# A nanobody against a MarR family regulator

The target is a MarR family transcriptional regulator from Bacteroidota, possibly a single domain of it. The site is a largely helical surface with adjoining loops.

Target sequence: MYERKIPVQLECGLHLFMEVMSGKWKIGLIWCIYSGIKRPGALHRHMPKASRRILDSQLKQLLQQGIISKITFNQLPLKVEYELTELGKSLIPVIEVTAQWGETHREVLEPLFLPV

Starting nanobody (VHH): QLQLQESGPGLVKPSETLSLTCTVSGGSVGLLMYASSWIRQPPGKGLEWIGHILSFGITFYNPSLENRVTISVDTSKNQFSLKLSSVTAADTAVYYCARARLLGGRNFLIVYRGQGTLVTVSS

A model of the two together, with the target as the first chain:
């Protein structure tokens, strides 16, 4: 075998997007931070169905991926805020379009997920 | 064409709760990049922002009112509402419901506004 035709790293941008957004709560976290909910405690209060451990894990992933950045204020008690990076801000139009698709098709989609 | 229409009592007694409803037609109340908003204009004064409600139940209230204000959404009726408790004569104003575009970082641009409804607080 003298060449590789389709190596894994040649997958299209959809695969890259899916890897970045892999996490049940990532979209909600990005949206909250965009809206101005920036502190870890406030994020947990706005997303009570998610465990603190899972939210903190997904925040760590967003930091590692360069979607958000962390500001630590040198004070007591220690104050931490998140903000979207430019890469993170570029996701907002994508999230809006996908949310709009869900709203446009709500009558068809919502019954699929409601308890009988 | 998107329209916003306020409804509710035009007269409220002091210490009671002012309750208004905004009915949205020609569009959905639950759009991700938009807030459902309340503003008011007291007689002879400028516009005063009351609050916004966004997707996922996120609310921002004017700090001077936040102890007395609740904004909520009823997506099944395509409506959102204002409750302002413990009213006084100072709460007499024309109340407007509005739609605001979220620009990020708690920045909003009013893009649609209702006609307004006068609420008088009086014995």
């Amino acid at each position: 075998m003298y060449e590789r035709k389709i190596p894994v790293q040649l997958e299209c941008g959809l695969h890259l997007f899916m890897e970045v957004m892999s996490g049940k709560w990532k979209i909600g976290l990005i949206w909250c931070i965009y809206s101005g909910i920036k502190r870890p405690g406030a994020l947990h209060r706005h997303m009570p169905k998610a465990s603190r451990r899972i939210l903190d894990s997904q925040l760590k992933q967003l930091l590692q991926q360069g979607i958000i950045s962390k500001i630590t204020f040198n004070q007591l008690p220690l104050k931490v805020e998140y903000e979207l990076t430019e890469l993170g801000k570029s996701l907002i139009p994508v999230i809006e379009v996908t949310a709009q698709w869900g709203e446009t098709h709500r009558e068809v989609l919502e019954p699929l997920f409601l308890p009988v | 064409q998107l329209q916003l229409q306020e409804s509710g009592p035009g007269l409220v007694k002091p210490s009671e709760t002012l309750s208004l409803t905004c009915t949205v037609s020609g569009g959905s109340v639950g759009l991700l990049m938009y807030a459902s908003s309340w503003i008011r204009q007291p007689p002879g004064k400028g516009l005063e922002w009351i609050g916004h409600i966004l997707s996922f139940g996120i609310t921002f209230y004017n700090p001077s009112l936040e102890n007395r204000v609740t904004i909520s959404v009823d997506t099944s009726k395509n409506q959102f509402s204002l409750k302002l408790s413990s009213v006084t004569a100072a709460d007499t104003a024309v109340y407007y419901c509005a739609r605001a575009r979220l620009l990020g970082g708690r920045n909003f641009l009013i893009v649609y506004r209702g006609q307004g409804t006068l609420v008088t607080v009086s014995s």

Every structure and binding outcome here comes from computation, and nothing has been measured. Numbering is sequential along each chain and follows no antibody scheme. Each variant makes two substitutions in the incumbent, the best binder so far, beginning with the starting nanobody.

## Around target W31 and S35

What do L31F and L54I do to binding? Binder L31, in CDR1, grazes target Q100, while L54, in CDR2, grazes target W31 and S35.

Prediction: They impair binding. The variant has no reliable pose, so contacts cannot explain the loss.

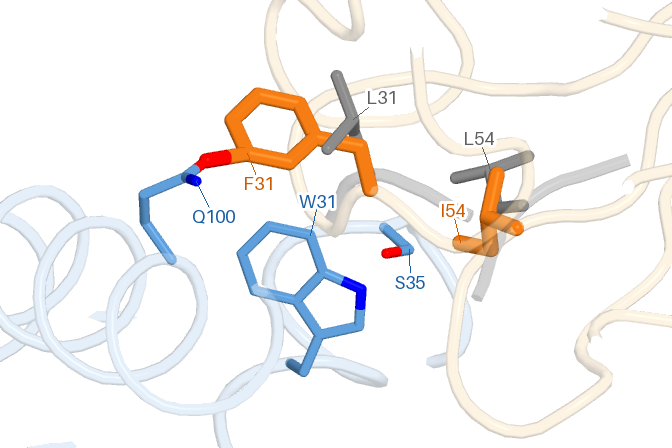
L31F and L54I beside target W31, S35 and Q100, with old side chains gray, new ones orange and target residues blue. The close-ups each come from a single predicted structure, whose polar contacts are dashed; the description keeps to bonds found in a majority of the models.

Does a variant with F60Y and G104T retain, exceed or fall short of the incumbent's binding? F60, in CDR2, rests against target S35 and I37; G104, in CDR3, just reaches target Y34.

Prediction: It falls short. Its placement is uncertain, and crowding by the added hydroxyl or the threonine side chain is only a guess.

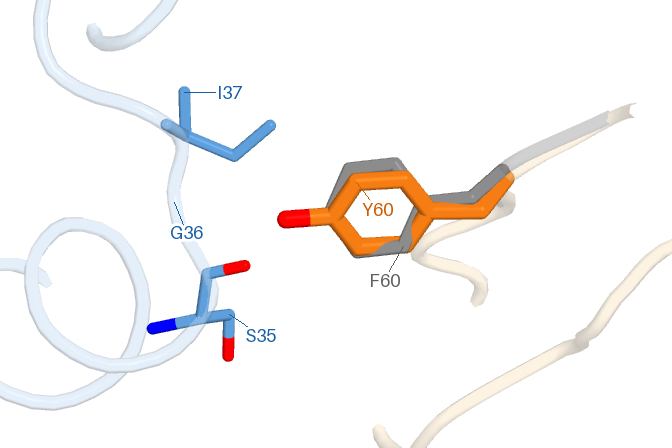
F60Y, overlaid on the earlier design's pose, near target S35, G36 and I37.

Would L32P and R106Y compromise the binder's hold? L32, in CDR1, nestles against target W31, I95 and A99; binder R106, in CDR3, skims target S35 and G36.

Prediction: Yes, they likely would. No dependable pose emerges. Proline may distort CDR1, though the arginine replacement could also matter.

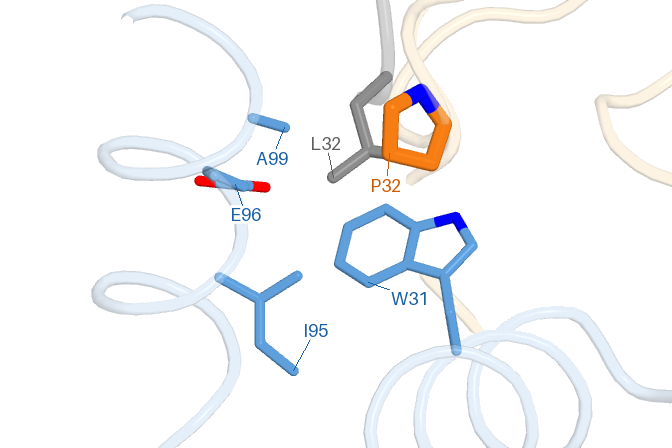
L32P among target W31, I95, E96 and A99.

## CDR3 and the CDR1 contact with a target helix

With L102H and G105D in CDR3, would the complex be more or less stable? L102 lies against target W31, Y34 and S35, and G105 shares a backbone-to-backbone hydrogen bond with target Y34.

Prediction: Far more stable, and this variant becomes the incumbent. Both positions keep their contacts, and D105 adds a salt bridge to target K38. Elsewhere, binder L32 reaches target E96, F56 reaches target G28, and S55 gains a backbone hydrogen bond with target W31, while R101 loses its salt bridge to target E96. The new charge pair plausibly helps, but the two substitutions cannot be credited separately.

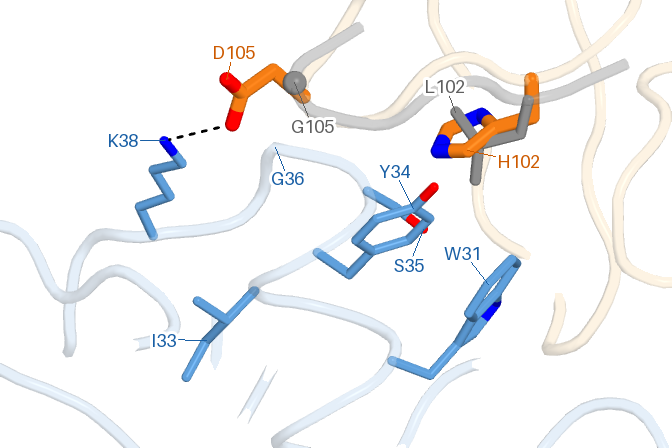
L102H and G105D with target W31, Y34, S35 and K38.

If L32F and H102F are introduced, does binding go down? L32 now touches target W31, I95, E96 and A99; H102 touches target W31, Y34 and S35.

Prediction: Yes, it drops. Both phenylalanines keep those partners, but binder F56 loses target C32, H46 and M47. The added bulk may shift the binder, at a cost that new contacts with target W31 and E103 do not repay.

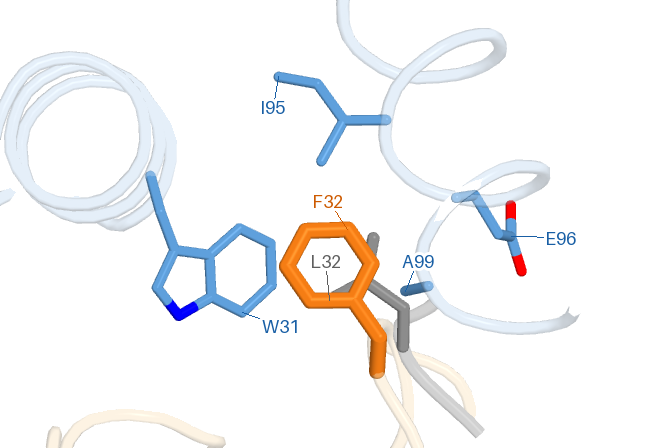
L32F against target W31, I95, E96 and A99.

How would affinity compare if the binder differed from the incumbent only by L32V and D105S? L32's neighbors include target I95, and D105 pairs with target K38 while bonding to the backbone of target Y34.

Prediction: Much lower affinity. V32 no longer reaches target I95, S105 keeps only the backbone bond, and F56 loses its packing against target H46. Shorter reach and the missing charge may both contribute.

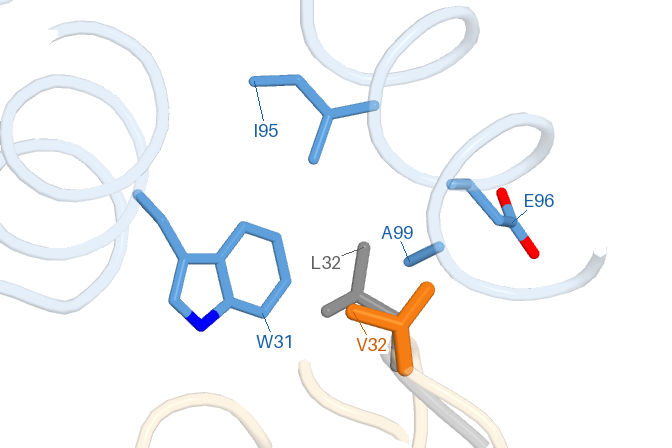
L32V beside target W31, I95, E96 and A99.

## Near target S35, H46 and E96

What do G57D and F60H, both in CDR2, do to binding? In the incumbent, G57 only brushes target H46, and F60 only brushes target S35.

Prediction: They enhance binding, and join L102H and G105D in a new incumbent. D57 stays marginal, but H60 hydrogen-bonds to the backbone of target S35, and H102 gains a hydrogen bond to the same serine. This polar spot probably suits a small ring that can hydrogen-bond, although a contribution from D57 cannot be excluded.

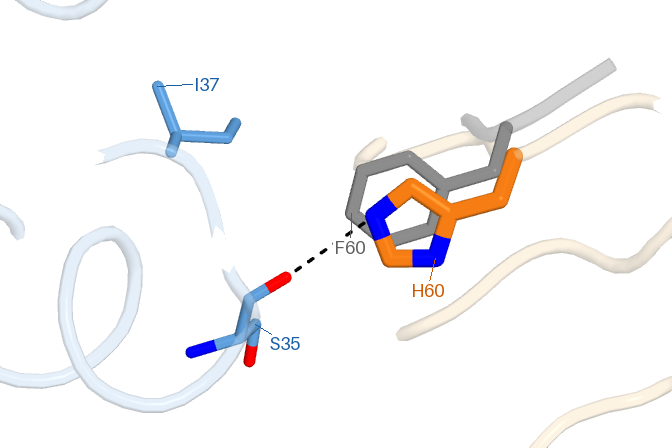
F60H next to target S35 and I37.

Does a variant with M33Y and D57A match, exceed or fall short of this incumbent's binding? M33, in CDR1, fits among target W31, Y34, I92 and E96; D57 grazes target H46.

Prediction: It falls far short. Y33 keeps target I92 and E96, hydrogen-bonding to the latter, but loses both aromatic partners. A57 remains marginal. Flexible methionine may follow this surface better than a rigid ring can.

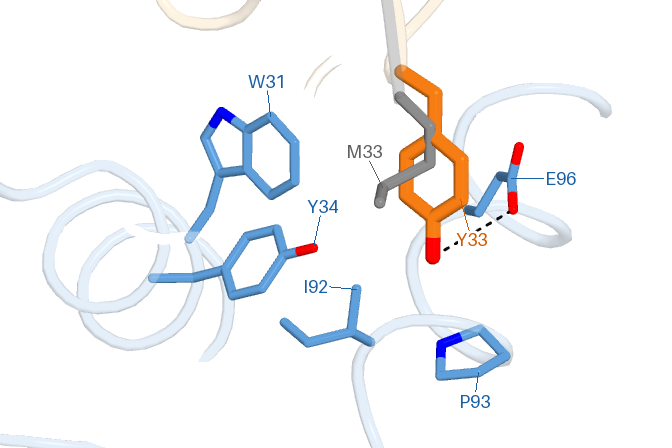
M33Y among target W31, Y34, I92 and E96.

## CDR3 along target Y34, with CDR1

Would H102W and D105H compromise the hold? H102 contacts target W31 and Y34 and hydrogen-bonds to target S35; D105 engages target Y34 and K38.

Prediction: Yes, probably severely. W102 still packs but lacks the hydrogen bond, and H105 makes no lasting contact. F56 also loses its packing against target H46. The lost polar links likely outweigh gains such as R101's restored bridge to target E96.

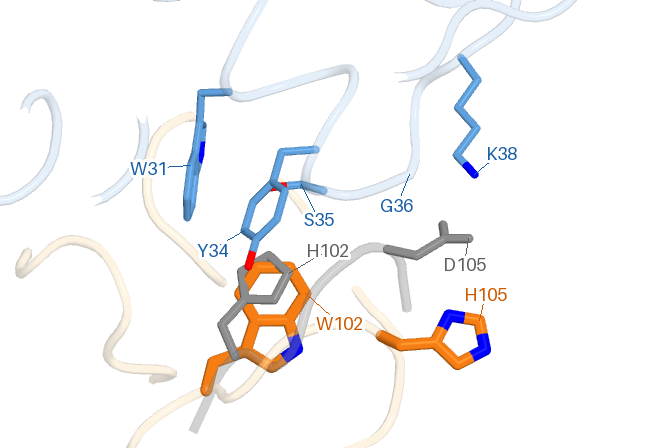
H102W and D105H with target W31, Y34, S35 and K38.

With L32F and D105G, would the complex be more or less stable? L32 sits against target W31, I95, E96 and A99; D105 holds target Y34 and K38.

Prediction: Less stable. F32 keeps leucine's partners and G105 keeps the backbone bond, but the bridge to target K38 disappears, as does H102's packing against target S35. R101 again pairs with target E96, apparently without making up the difference.

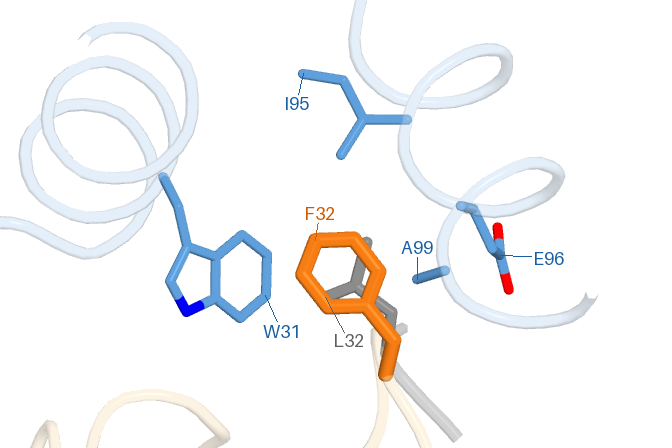
L32F near target W31, I95, E96 and A99.

If G30H and G104Y go in, does binding go down? G30, in CDR1, scarcely meets target E103, and G104 scarcely meets target Y34.

Prediction: Yes, it drops sharply. H30 stays peripheral, Y104 lies against target Y34 and K89, and binder L103 gains a backbone hydrogen bond with target Y34. However, F56 loses target C32, H46 and M47, suggesting that bulk at the edges pulls CDR2 out of place.

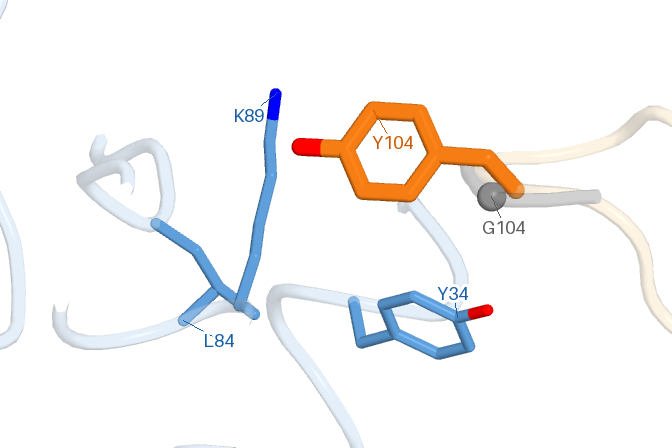
G104Y beside target Y34, L84 and K89.

## The CDR2 contact patch and the interface edges

How would affinity compare with only F56L and I58H changed? In CDR2, F56 spans target G28, W31, C32, H46 and M47, with a backbone hydrogen bond to that histidine; I58 covers target C32, S35, I37 and H46.

Prediction: Much lower affinity. The variant cannot be placed reliably. Shrinking one hydrophobic side chain and making the other polar plausibly undermines this broad patch.

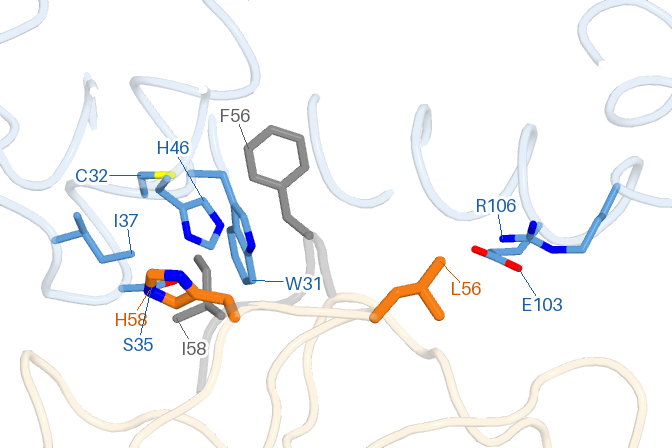
F56L and I58H, overlaid on the earlier design's pose, near target W31, C32, S35, I37 and H46.

What do F56R and L103F do to binding? F56 occupies the patch around target W31, C32 and M47, while L103, in CDR3, skims target Y34.

Prediction: They greatly impair binding. There is no trustworthy pose to inspect, but a charged arginine is probably costly on this largely nonpolar patch.

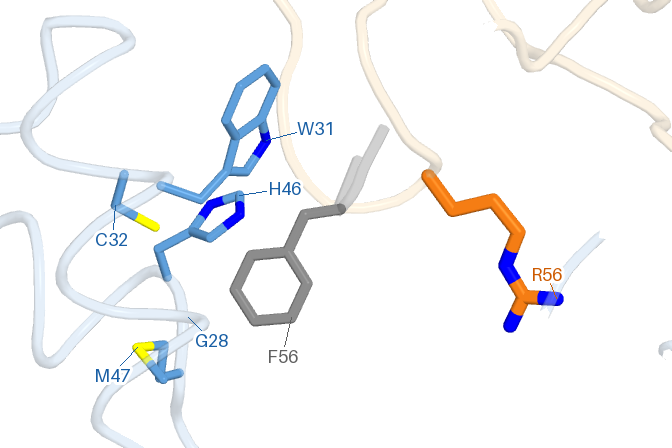
F56R, overlaid on the earlier design's pose, among target G28, W31, C32, H46 and M47.

Does a variant with M33Y and L103W retain, exceed or fall short of the incumbent's binding? M33 contacts target W31, Y34, I92 and E96; L103 lightly touches target Y34.

Prediction: It falls far short. No clear pose emerges. This agrees with tyrosine fitting poorly at position 33, though a large ring at 103 may also interfere.

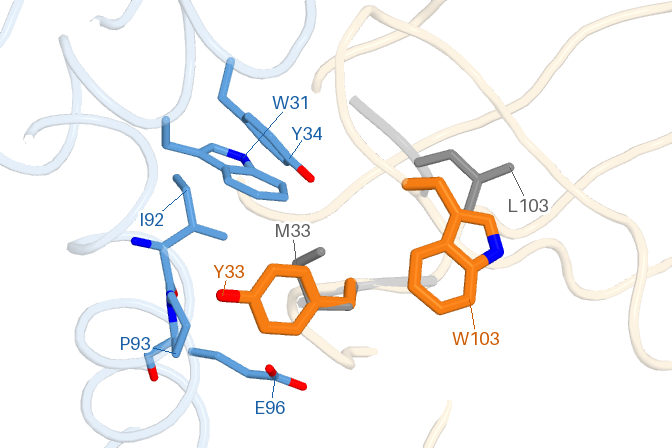
M33Y and L103W, overlaid on the earlier design's pose, near target W31, Y34, I92 and E96.

Would L32F and F56Y compromise the hold? Both original residues touch target W31, with L32 extending to target I95 and A99, and F56 to target H46 and M47.

Prediction: Yes, it likely loosens. Both replacements keep their contacts, and binder L54, S55 and R101 even gain some, so the contacts do not explain the decline.

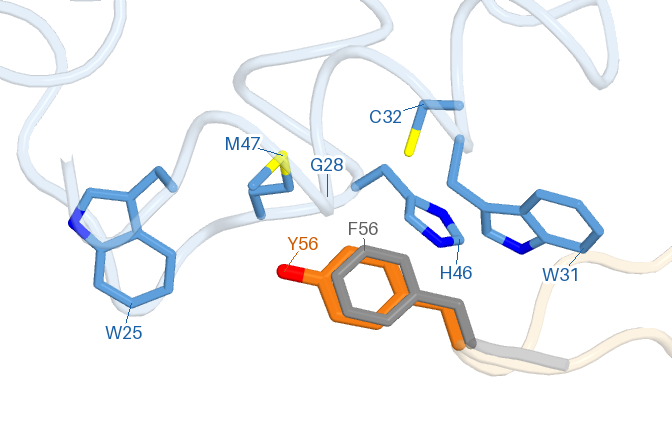
F56Y among target G28, W31, C32, H46 and M47.

With G30A and L54Y, would the complex be more or less stable? G30 just reaches target E103, and L54 grazes target W31 and S35.

Prediction: Far less stable. The pose is unresolved. Tyrosine may lack room at 54, or CDR1 may need glycine's flexibility at 30.

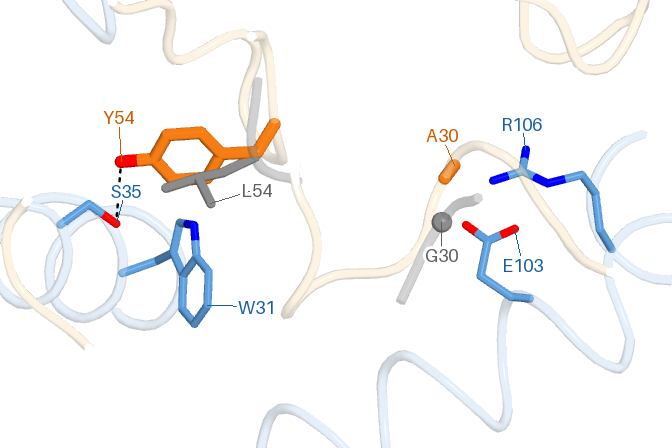
L54Y and G30A with target W31, S35, E103 and R106.

If L32W and F56M are introduced, does binding go down? L32 leans on target W31 and the helix bearing target I95; F56 covers target G28, W31, C32, H46 and M47.

Prediction: Yes, it drops steeply. No convincing pose is found. Tryptophan may overfill leucine's space, while methionine lacks phenylalanine's flat packing face.

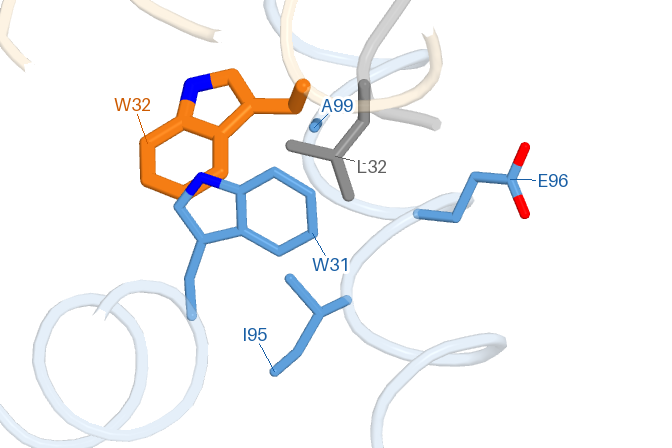
L32W, overlaid on the earlier design's pose, against target W31, I95, E96 and A99.

How would affinity compare with only G30Q and D105L changed? G30 brushes target E103; D105 bonds to the backbone of target Y34 and pairs with target K38.

Prediction: Lower affinity than the incumbent. Q30 only skims target E103 and R106, and L105 keeps the backbone bond but cannot form the salt bridge. That loss is a likely cause, even though R101 regains target E96.

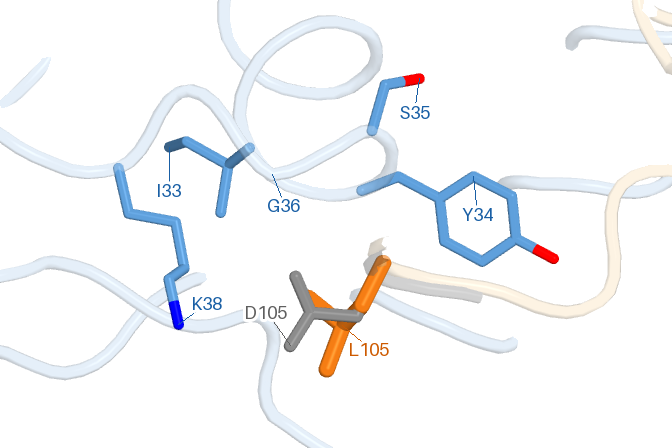
D105L beside target Y34, S35, G36 and K38.

## The whole interface

The best design carries G57D, F60H, L102H and G105D. It is predicted to bind far better than the starting nanobody, with moderate confidence in the modelled interface.

Final sequence: QLQLQESGPGLVKPSETLSLTCTVSGGSVGLLMYASSWIRQPPGKGLEWIGHILSFDITHYNPSLENRVTISVDTSKNQFSLKLSSVTAADTAVYYCARARHLGDRNFLIVYRGQGTLVTVSS

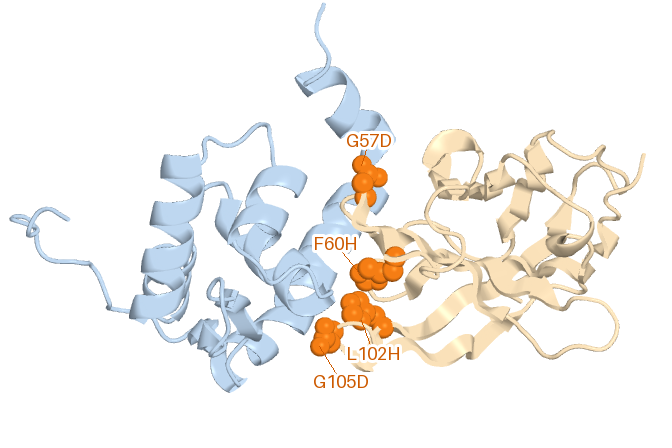
The final complex, with the target pale blue, the binder pale orange and the side chains that differ from the start as orange spheres.

The predictions favor a hydrophobic center of well-matched size around target W31: leucine at binder position 32, flexible methionine at 33, phenylalanine at 56 and, alongside it, isoleucine at 58. Binder S55 adds a backbone hydrogen bond. Beside that center, they favor histidines at 60 and 102 that hydrogen-bond to target S35, and aspartate at 105 that pairs with target K38. Because substitutions come in pairs, each single-position preference is an inference.

The predictions argue against resizing binder L32, placing tyrosine at 33, replacing F56, enlarging H102 or removing the charge at 105. They also disfavor extra bulk at the lightly engaged positions 30, 54, 103 and 104. Added contacts alone are a poor guide: variants that restore the bridge from binder R101 to target E96 are still predicted to bind more weakly than the incumbent.